Designing a minibinder against an atypical PilZ domain receptor

The surface covered by this binder was a largely greasy patch on an atypical PilZ domain-containing cyclic di-GMP receptor from Pseudomonadota. Leucine-rich helical stretches formed most of it, with loops and a few polar and charged side chains completing the site. The binder was a helical miniprotein of 66 residues. No structure or outcome here was measured: each effect on binding was a computational judgment, drawn from how a structure prediction model rated the interface.

Target sequence: MNSTLRVEAFLPIAWEKQAMEPQTLAALRKGAQLLMHAFNLMDLSPLHESDGDNAHLQRLDAKVDLILHLLAQNLQGSRSLPTSVNVELGPEIVSWQEAGTLPAVGDTVVVALYLNPGLPLPVRLPAHVTASGDGRVTVRLAELGHELEEFWQQWVFRQHRREVHARRPGY

Starting binder: SLQVLKNLLKAALETDLIEEISENFDLIMKLMEEVFEDIKNSEEYREVREVLEEFIRKAKEAREQR

Here is the predicted structure of the unmutated complex.
């Protein structure tokens, strides 16, 4: 993955200062890993172009989709999302306009990113603040582990492809 | 789709999501039980069954404690 790759996304984001005890980091990695894997899989579901021999799988998939829809409705009714802003995303960085209090350079933080607009579950990523000023925060993602790092980079790369297509003349 | 559900339910077991399920609780549980039955004999989906069973159990326990 090209580490200079950057994409823009309009999404809810929040942050909090967090000491990274080993147990805290392990829990963050596990949760983020599960969510990122699910979001990557959701983007691949249209590749399921099967013949009629999979009718029972289609019915099972419909039940699963309904469960997911009902769960999302429950979460949307019980949770408030942070303000959506333009966020710049790369394989190792996250940067955004922050209207509230800014963290200090060198702070250890958790960044909460709501990557799926229909599902109010944040991916929580450990990071260090590398720039903070003029209402803008930049963090460098840290200690993701191999699996979460791969899922994150896979997701970012896919958004980059979408962004390139969306910027073509005629849109 | 089953792998997406598995991952989301596992993530939910690590958080308080279970306690946030109130609307359509019985329908959600019924659908999850139907999915469990549809895959109960599948070795391929054994982990999904295990996650579904644990989620259903904990969700019903959380509701009863309220």
């Amino acid at each position: 993955m090209n580490s200079t790759l950057r994409v823009e996304a309009f999404l809810p984001i929040a942050w909090e200062k967090q000491a990274m005890e080993p147990q805290t980091l392990a829990a963050l990695r596990k949760g983020a890993q599960l969510l990122m894997h699910a979001f990557n899989l959701m983007d691949l579901s249209p590749l399921h172009e099967s013949d009629g021999d999979n009718a029972h799988l289609q019915r099972l998939d419909a039940k699963v989709d309904l469960i997911l829809h009902l769960l999302a409705q429950n979460l949307q009714g019980s949770r408030s999302l942070p303000t959506s802003v333009n966020v710049e995303l790369g394989p190792e960085i996250v940067s955004w306009q922050e209207a509230g209090t800014l963290p200090a350079v060198g702070d250890t933080v958790v960044v909460a990113l709501y990557l799926n607009p229909g599902l109010p579950l944040p991916v929580r990523l450990p990071a260090h603040v590398t720039a903070s000023g003029d209402g803008r925060v930049t963090v460098r993602l840290a200690e993701l582990g191999h699996e979460l790092e791969e899922f994150w980079q896979q997701w970012v790369f896919r958004q980059h492809r979408r962004e390139v297509h969306a910027r073509r003349p005629g849109y | 789709s089953l792998q997406v559900l598995k991952n989301l339910l596992k993530a939910a077991l690590e958080t308080d999501l279970i306690e946030e399920i109130s609307e359509n609780f019985d329908l959600i549980m019924k659908l999850m039980e139907e999915v469990f039955e549809d895959i109960k004999n599948s070795e391929e989906y054994r982990e999904v069954r295990e996650v579904l069973e644990e989620f259903i159990r904990k969700a019903k326990e959380a509701r009863e404690q309220r």

At the start, the binder's first helix lay across target residues including Leu34, Ala38, Val64 and Leu68. A loop passed over target Asn74 and Leu75, and the second helix followed the target from Leu71 back to Leu60. Every edit below refers to the binder, and each design was built on and compared with the incumbent, the best design up to that point.

The first design was p.Asn7Leu/p.Ala12Met/p.Ile28Leu. In the first helix, Asn7 had touched target Leu34 and hydrogen-bonded to His37, while Ala12 had no stable contact. Ile28, in the second helix, had rested on target Leu70 and Leu71. The design outperformed the start in silico and became the incumbent. Leu7 now met target His37 and Ala38, Met12 reached target Leu71 and Leu75, and Leu28 added target Ile67. Binder Met32 also gained target Leu71. Burying more nonpolar surface probably helped, though no single edit could be credited.

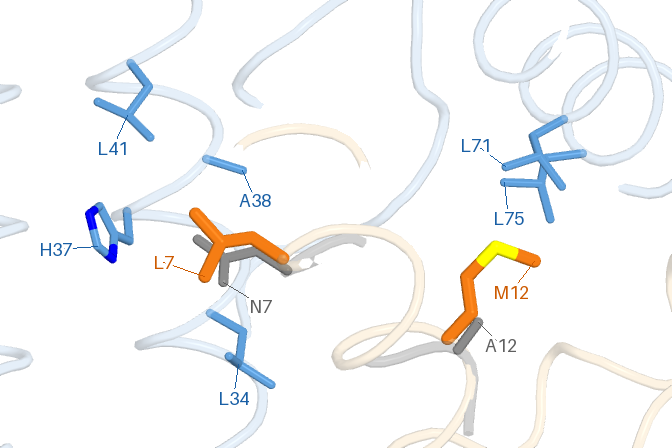
The edits p.Asn7Leu/p.Ala12Met near target Leu34, His37, Ala38, Leu71 and Leu75, with old side chains gray, new ones orange and target residues blue. Dashes in these pictures mark polar contacts in a single prediction; the text follows the consensus of the predictions, so the two can differ.

The edit p.Glu23Leu changed a loop residue whose backbone had hydrogen-bonded to target Asn74. Predicted affinity was about the same, and the incumbent stayed. The bond persisted, as expected when it does not depend on the side chain, although binder Ile21 lost touch with target Leu71.

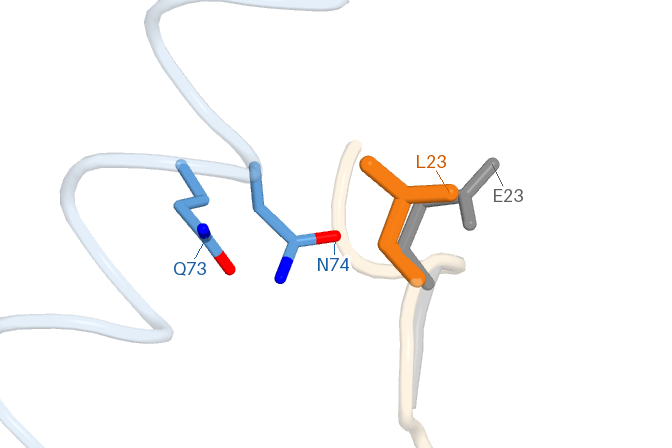
The edit p.Glu23Leu beside target Gln73 and Asn74.

In p.Val4Phe/p.Leu8Trp/p.Leu27Asn, two edits fell in the first helix, where Val4 had touched target Leu41 and Met42, and Leu8 target Ala38 and Leu119. Leu27, in the second helix, had leaned on target Leu70. This combination underperformed in silico and was dropped. Both aromatic rings reached target Leu68 and Leu119, but Phe4 gave up target Leu41 and Trp8 gave up target Ala38. Asn27 held no steady contact, and binder Lys10 left target Leu34. The bulky rings may have shifted how the first helix sat.

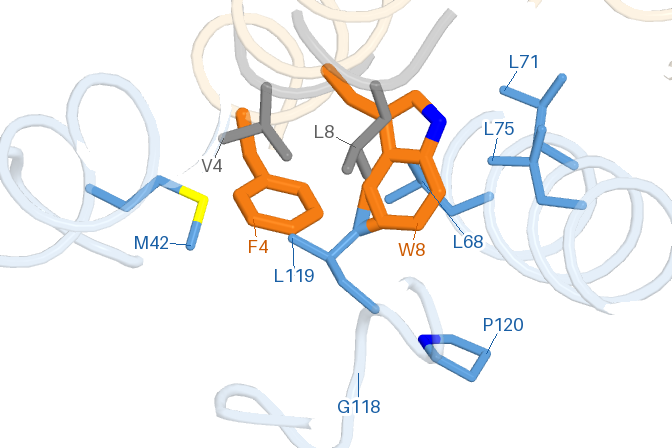
The edits p.Val4Phe/p.Leu8Trp among target Met42, Leu68, Leu71, Leu75 and Leu119.

Next came p.Ser1Val/p.Met12Trp/p.Leu27Met. Ser1, at the binder's tip, had grazed target Asp61, Val64 and Asp65. Met12 had covered target Leu71 and Leu75, and Leu27 target Leu70. By the model, this design was far less likely to bind. Val1 settled against target Asp61 and Val64, and the other edited residues kept their partners, but binder Leu2 lost target Val64, and binder Leu5 lost target Ile67 and Leu68. The cost plausibly lay in dislodging these unedited leucines.

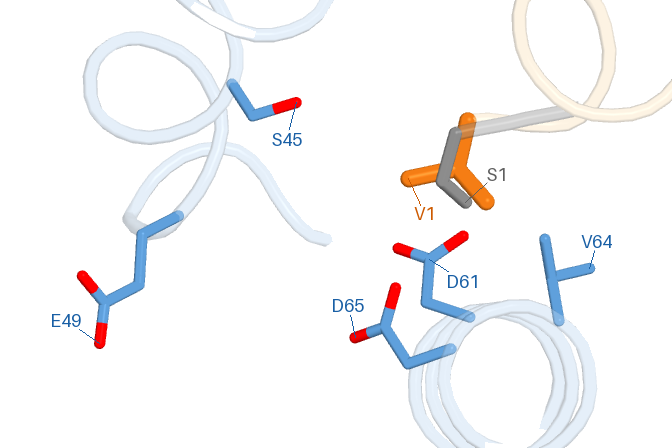
The edit p.Ser1Val near target Asp61, Val64 and Asp65.

The design p.Leu8Met/p.Leu28Arg/p.Leu31Ile replaced three leucines. Leu8 had contacted target Ala38 and Leu119. In the second helix, Leu28 had spanned target Ile67, Leu70 and Leu71, and Leu31 target Leu66 and Ile67. Predicted affinity was much lower. Met8 traded target Ala38 for Leu68, and Ile31 traded target Ile67 for Lys63. Arg28 reached target Asn74 and hydrogen-bonded to the backbone of Leu70, but left Leu71. Binder Glu34 also lost its salt bridge to target Lys63. Placing a charge on so greasy a patch may have cost more than a hydrogen bond could repay.

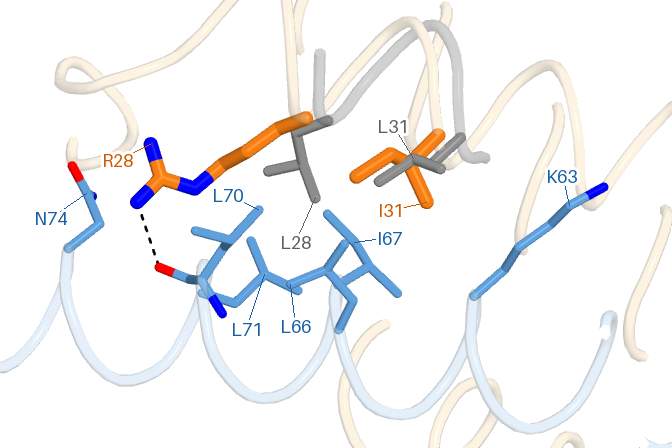
The edits p.Leu28Arg/p.Leu31Ile along target Lys63, Leu66, Ile67, Leu70, Leu71 and Asn74.

With p.Leu5Lys/p.Glu23Tyr/p.Leu28His, the edits spanned the first two helices and their loop. Leu5 had nestled against target Val64, Ile67 and Leu68, Glu23 had made its backbone bond to target Asn74, and Leu28 had covered target Ile67, Leu70 and Leu71. The change was computed to be strongly unfavorable. The model could not place the binder reliably, so no new contacts could be read. Polar side chains at hydrophobic positions 5 and 28 were the likely trouble.

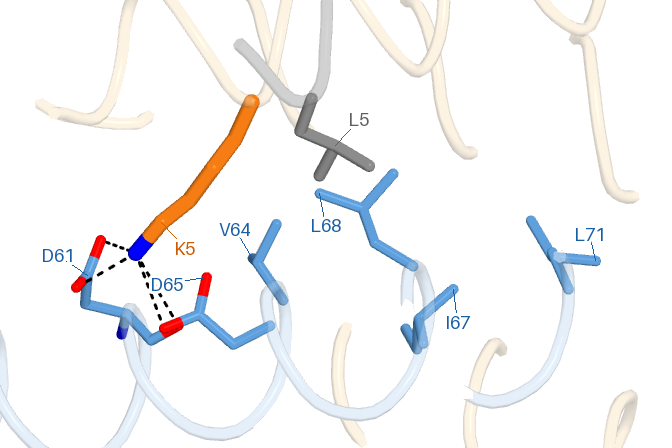
The edit p.Leu5Lys with target Val64, Ile67, Leu68 and Leu71.

The edit p.Leu8Ile altered the first-helix leucine that had touched target Ala38 and Leu119. Predicted affinity was much higher, and this design became the incumbent. Ile8 kept both partners and added target Leu68 and Leu121. Binder Met12 also reached target Leu121, while binder Val35 lost target Val64. Isoleucine matches leucine in size but branches closer to the backbone, so the gain probably came from shape, bridging the target's helices and loop without surrendering Ala38 as tryptophan and methionine had.

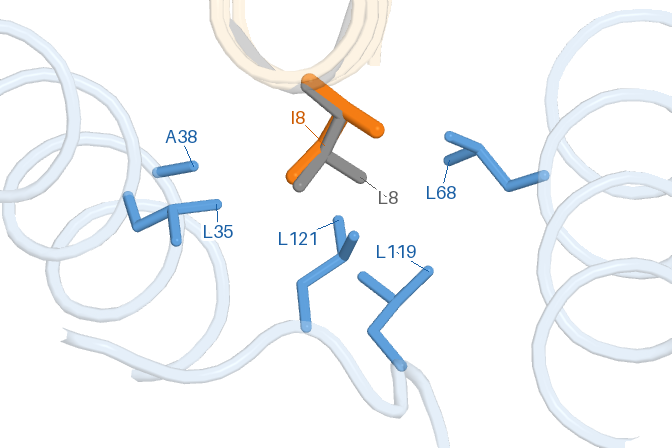
The edit p.Leu8Ile among target Leu35, Ala38, Leu68, Leu119 and Leu121.

In the loop, p.Glu23Lys reversed the charge of the residue whose backbone had bonded to target Asn74. The design was about as likely to bind as the incumbent, by the model, and was not kept. The bond again survived, suggesting that this side chain mattered little.

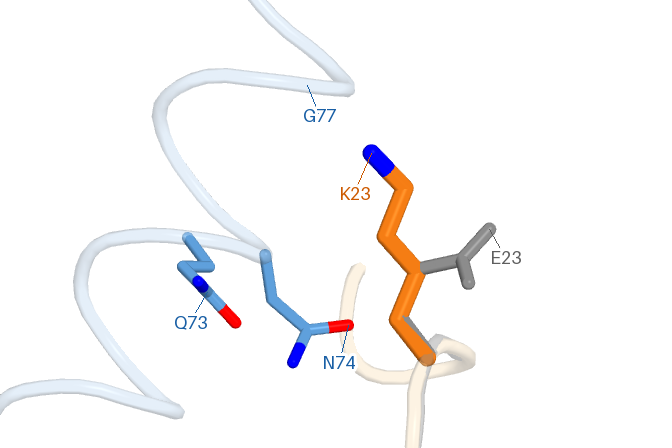
The edit p.Glu23Lys near target Gln73, Asn74 and Gly77.

Another charge reversal, p.Lys10Glu, fell in the first helix, where Lys10 had lain against target Leu34. It was computed to be roughly neutral, leaving the incumbent in place. Glu10 kept that contact, and binder Glu20 picked up target Leu75. The carbon stem of either side chain could presumably cover a leucine, whatever the charge at its tip.

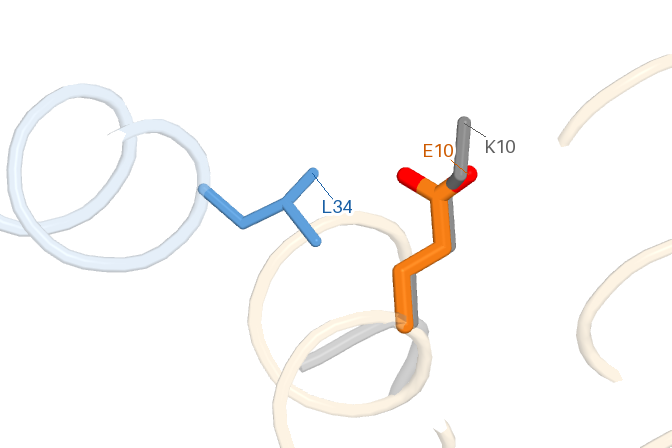
The edit p.Lys10Glu beside target Leu34.

The design p.Leu9Tyr/p.Ile21Leu/p.Phe55His changed residues around target Leu71. Loop residue Ile21 had pressed against it, while Leu9 in the first helix and Phe55 in the third had only brushed it. The design underperformed badly in silico, and no dependable binding arrangement emerged. Leu9 and Phe55 may have supported the binder's own core, but there were no contacts to explain the result.

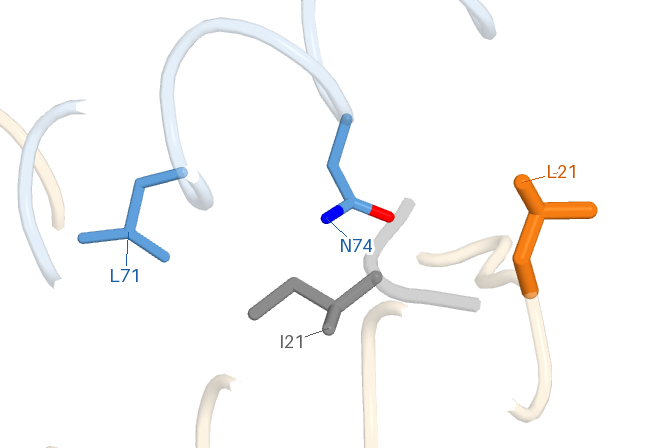
The edit p.Ile21Leu, laid onto the incumbent's pose, near target Leu71 and Asn74.

Then came p.Ala11Tyr/p.Ser22Thr/p.Leu27Lys. Ala11, in the first helix, had touched target Leu34 and Leu35, loop residue Ser22 had made a backbone hydrogen bond to target Asn74, and Leu27 had rested on target Leu70. The model rated this design more likely to bind, and it became the incumbent. Tyr11 extended the contact to target Gly31 and Leu121, although binder Met12 let go of the latter. Thr22 and Lys27 preserved the earlier contacts. The ring's broader coverage was a plausible reason, but it was not tested alone.

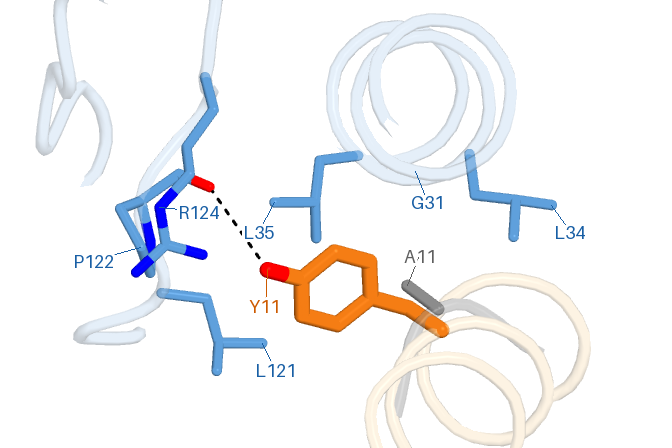
The edit p.Ala11Tyr among target Gly31, Leu34, Leu35, Leu121 and Pro122.

Before p.Val4Leu/p.Leu28Ser/p.Leu31Tyr, Val4 had met target Leu41 and Met42, Leu28 target Ile67, Leu70 and Leu71, and Leu31 target Leu66 and Ile67. The edits were computed to be highly unfavorable. Leu4 exchanged target Leu41 for Ala38 and Leu68, and Tyr31 added target Leu70, which was all that Ser28 retained. Binder Ile8 lost target Leu121, and binder Glu20 swung from target Ser78 to Arg79. Serine was probably too small and polar to stand in for leucine, though the other edits may have contributed.

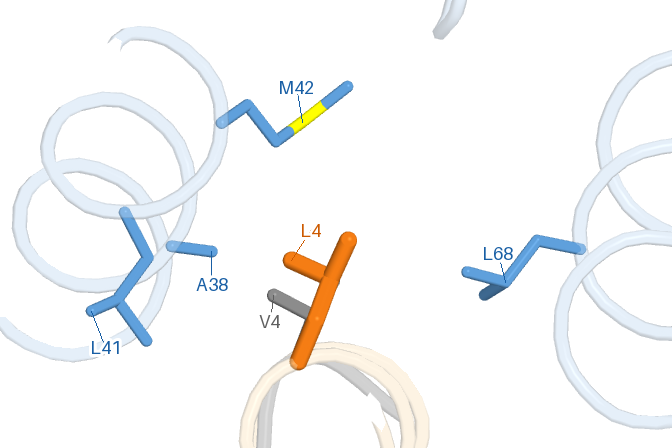
The edit p.Val4Leu with target Ala38, Leu41, Met42 and Leu68.

The next design was p.Glu14Ala/p.Val35Phe/p.Phe55Asp. Glu14, in the first helix, had formed a salt bridge with target Lys30. Val35, in the second, had touched target Leu60 and Lys63, and Phe55 had skimmed target Leu71. Predicted affinity fell far below the incumbent's. Phe35 added target Val64 and Ile67, but Ala14 lost the salt bridge and Asp55 made no lasting contact. Binder Leu2 and Glu20 came away from target Val64 and Ser78, respectively. The lost charge pair, crowding by the ring, or an acid in the binder's presumed core could each have been responsible.

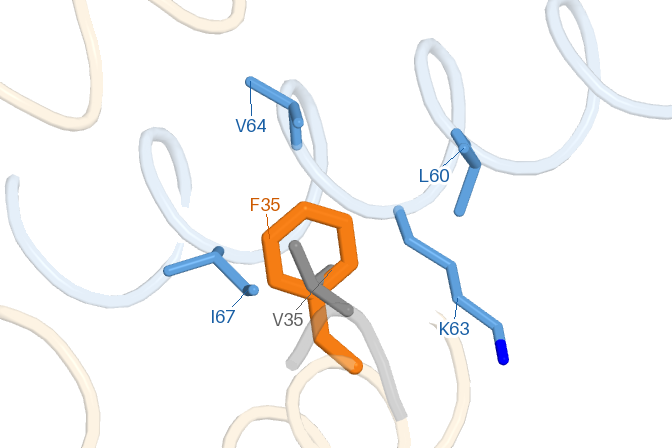
The edit p.Val35Phe near target Leu60, Lys63, Val64 and Ile67.

In p.Tyr11Met/p.Leu28Gly/p.Leu31Met, the outgoing tyrosine had covered target Gly31, Leu34, Leu35 and Leu121, and the two leucines had together covered target Leu66, Ile67, Leu70 and Leu71. This design underperformed the incumbent in silico. Met11 kept the tyrosine's partners, Met31 exchanged target Leu66 for Lys63, and Gly28 scarcely reached the target. Binder Ile8 and Ile21 lost target Leu121 and Leu71, respectively. Glycine likely left a gap for which new contacts from binder Glu20, Thr22 and Phe25 could not compensate.

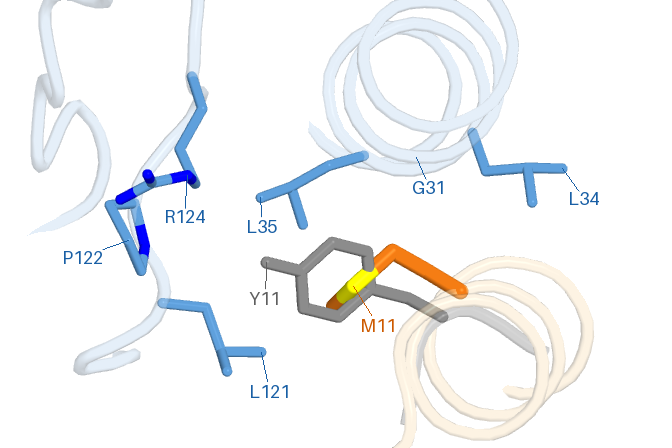
The edit p.Tyr11Met among target Gly31, Leu34, Leu35, Leu121 and Pro122.

The edit p.Leu5Ile changed the branching of the first-helix residue that had sat on target Val64, Ile67 and Leu68. Predicted affinity hardly moved, and the incumbent kept Leu5. Ile5 held the same partners, while binder Glu20 lost its packing against target Ser78. Unlike position 8, this site apparently accepted either shape about equally.

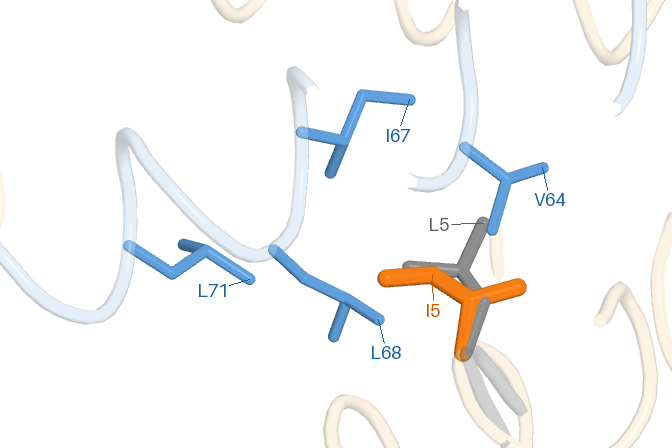
The edit p.Leu5Ile beside target Val64, Ile67, Leu68 and Leu71.

In p.Leu7Met/p.Glu14Pro/p.Leu31Phe, the old Leu7 had touched target His37 and Ala38, Glu14 had paired with target Lys30, and Leu31 had met target Leu66 and Ile67. The design was much less likely to bind, by the model, which found no trustworthy placement for it. Proline may have distorted the first helix, since it lacks the backbone amide hydrogen that helices use, but no contacts were available to support that idea.

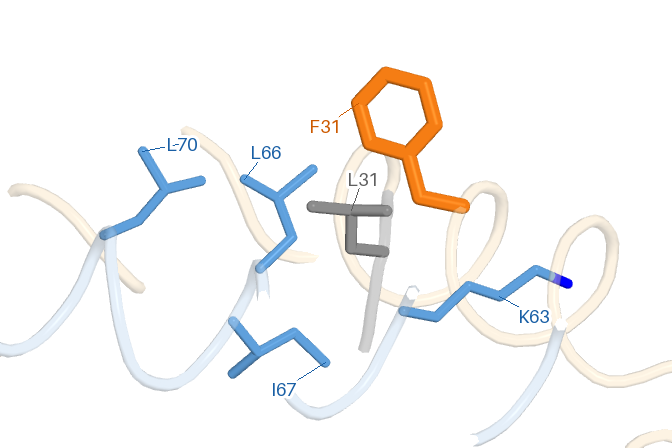
The edit p.Leu31Phe, laid onto the incumbent's pose, near target Lys63, Leu66, Ile67 and Leu70.

The best design overall carried p.Asn7Leu/p.Leu8Ile/p.Ala11Tyr/p.Ala12Met/p.Ser22Thr/p.Leu27Lys/p.Ile28Leu. It far outperformed the starting binder in silico, and its interface was predicted with confidence.

Final binder: SLQVLKLILKYMLETDLIEEITENFDKLMKLMEEVFEDIKNSEEYREVREVLEEFIRKAKEAREQR

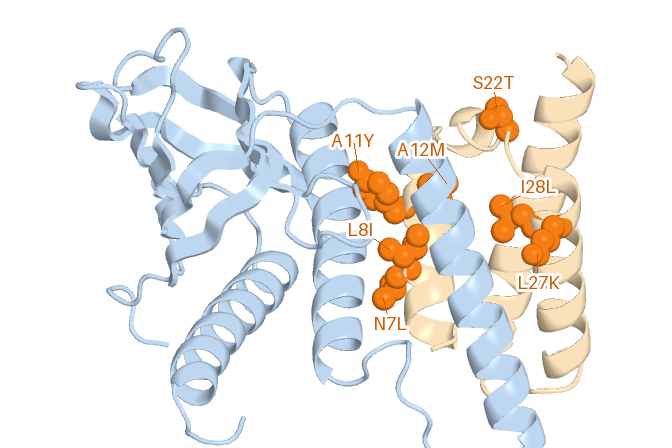
The whole final complex, with the target pale blue, the binder pale orange and side chains that differ from the start shown as orange spheres.

For this target, the predictions favored well-fitted hydrophobic side chains along the binder's first two helices. The clearest case was Ile8, the only gain traced to a single edit, which joined target Ala38, Leu68, Leu119 and Leu121. Leucine or isoleucine suited position 5, against target Val64, Ile67 and Leu68. Leu7, Tyr11 and Met12 widened the first helix's coverage, while Leu28 and Leu31 covered target Leu66, Ile67, Leu70 and Leu71, although the evidence for these came from grouped edits. Around this core, the favored design paired binder Glu14 with target Lys30, and binder Glu34 and Asp38 with target Lys63. Its loop bonded to target Ser78 through Glu20 and to target Asn74 through the backbone. Binder positions 10 and 23 tolerated either charge.

The predictions disfavored designs with lysine at binder position 5, polar residues or glycine at 28, larger side chains at 4 or 35, tryptophan at 12, tryptophan or methionine at 8, or replacements for Glu14, Leu31 or Phe55. Each of these came with other edits, so they were suspects and not proven causes. Overall, the model preferred side chains that extended nonpolar coverage while leaving the neighboring core contacts largely in place.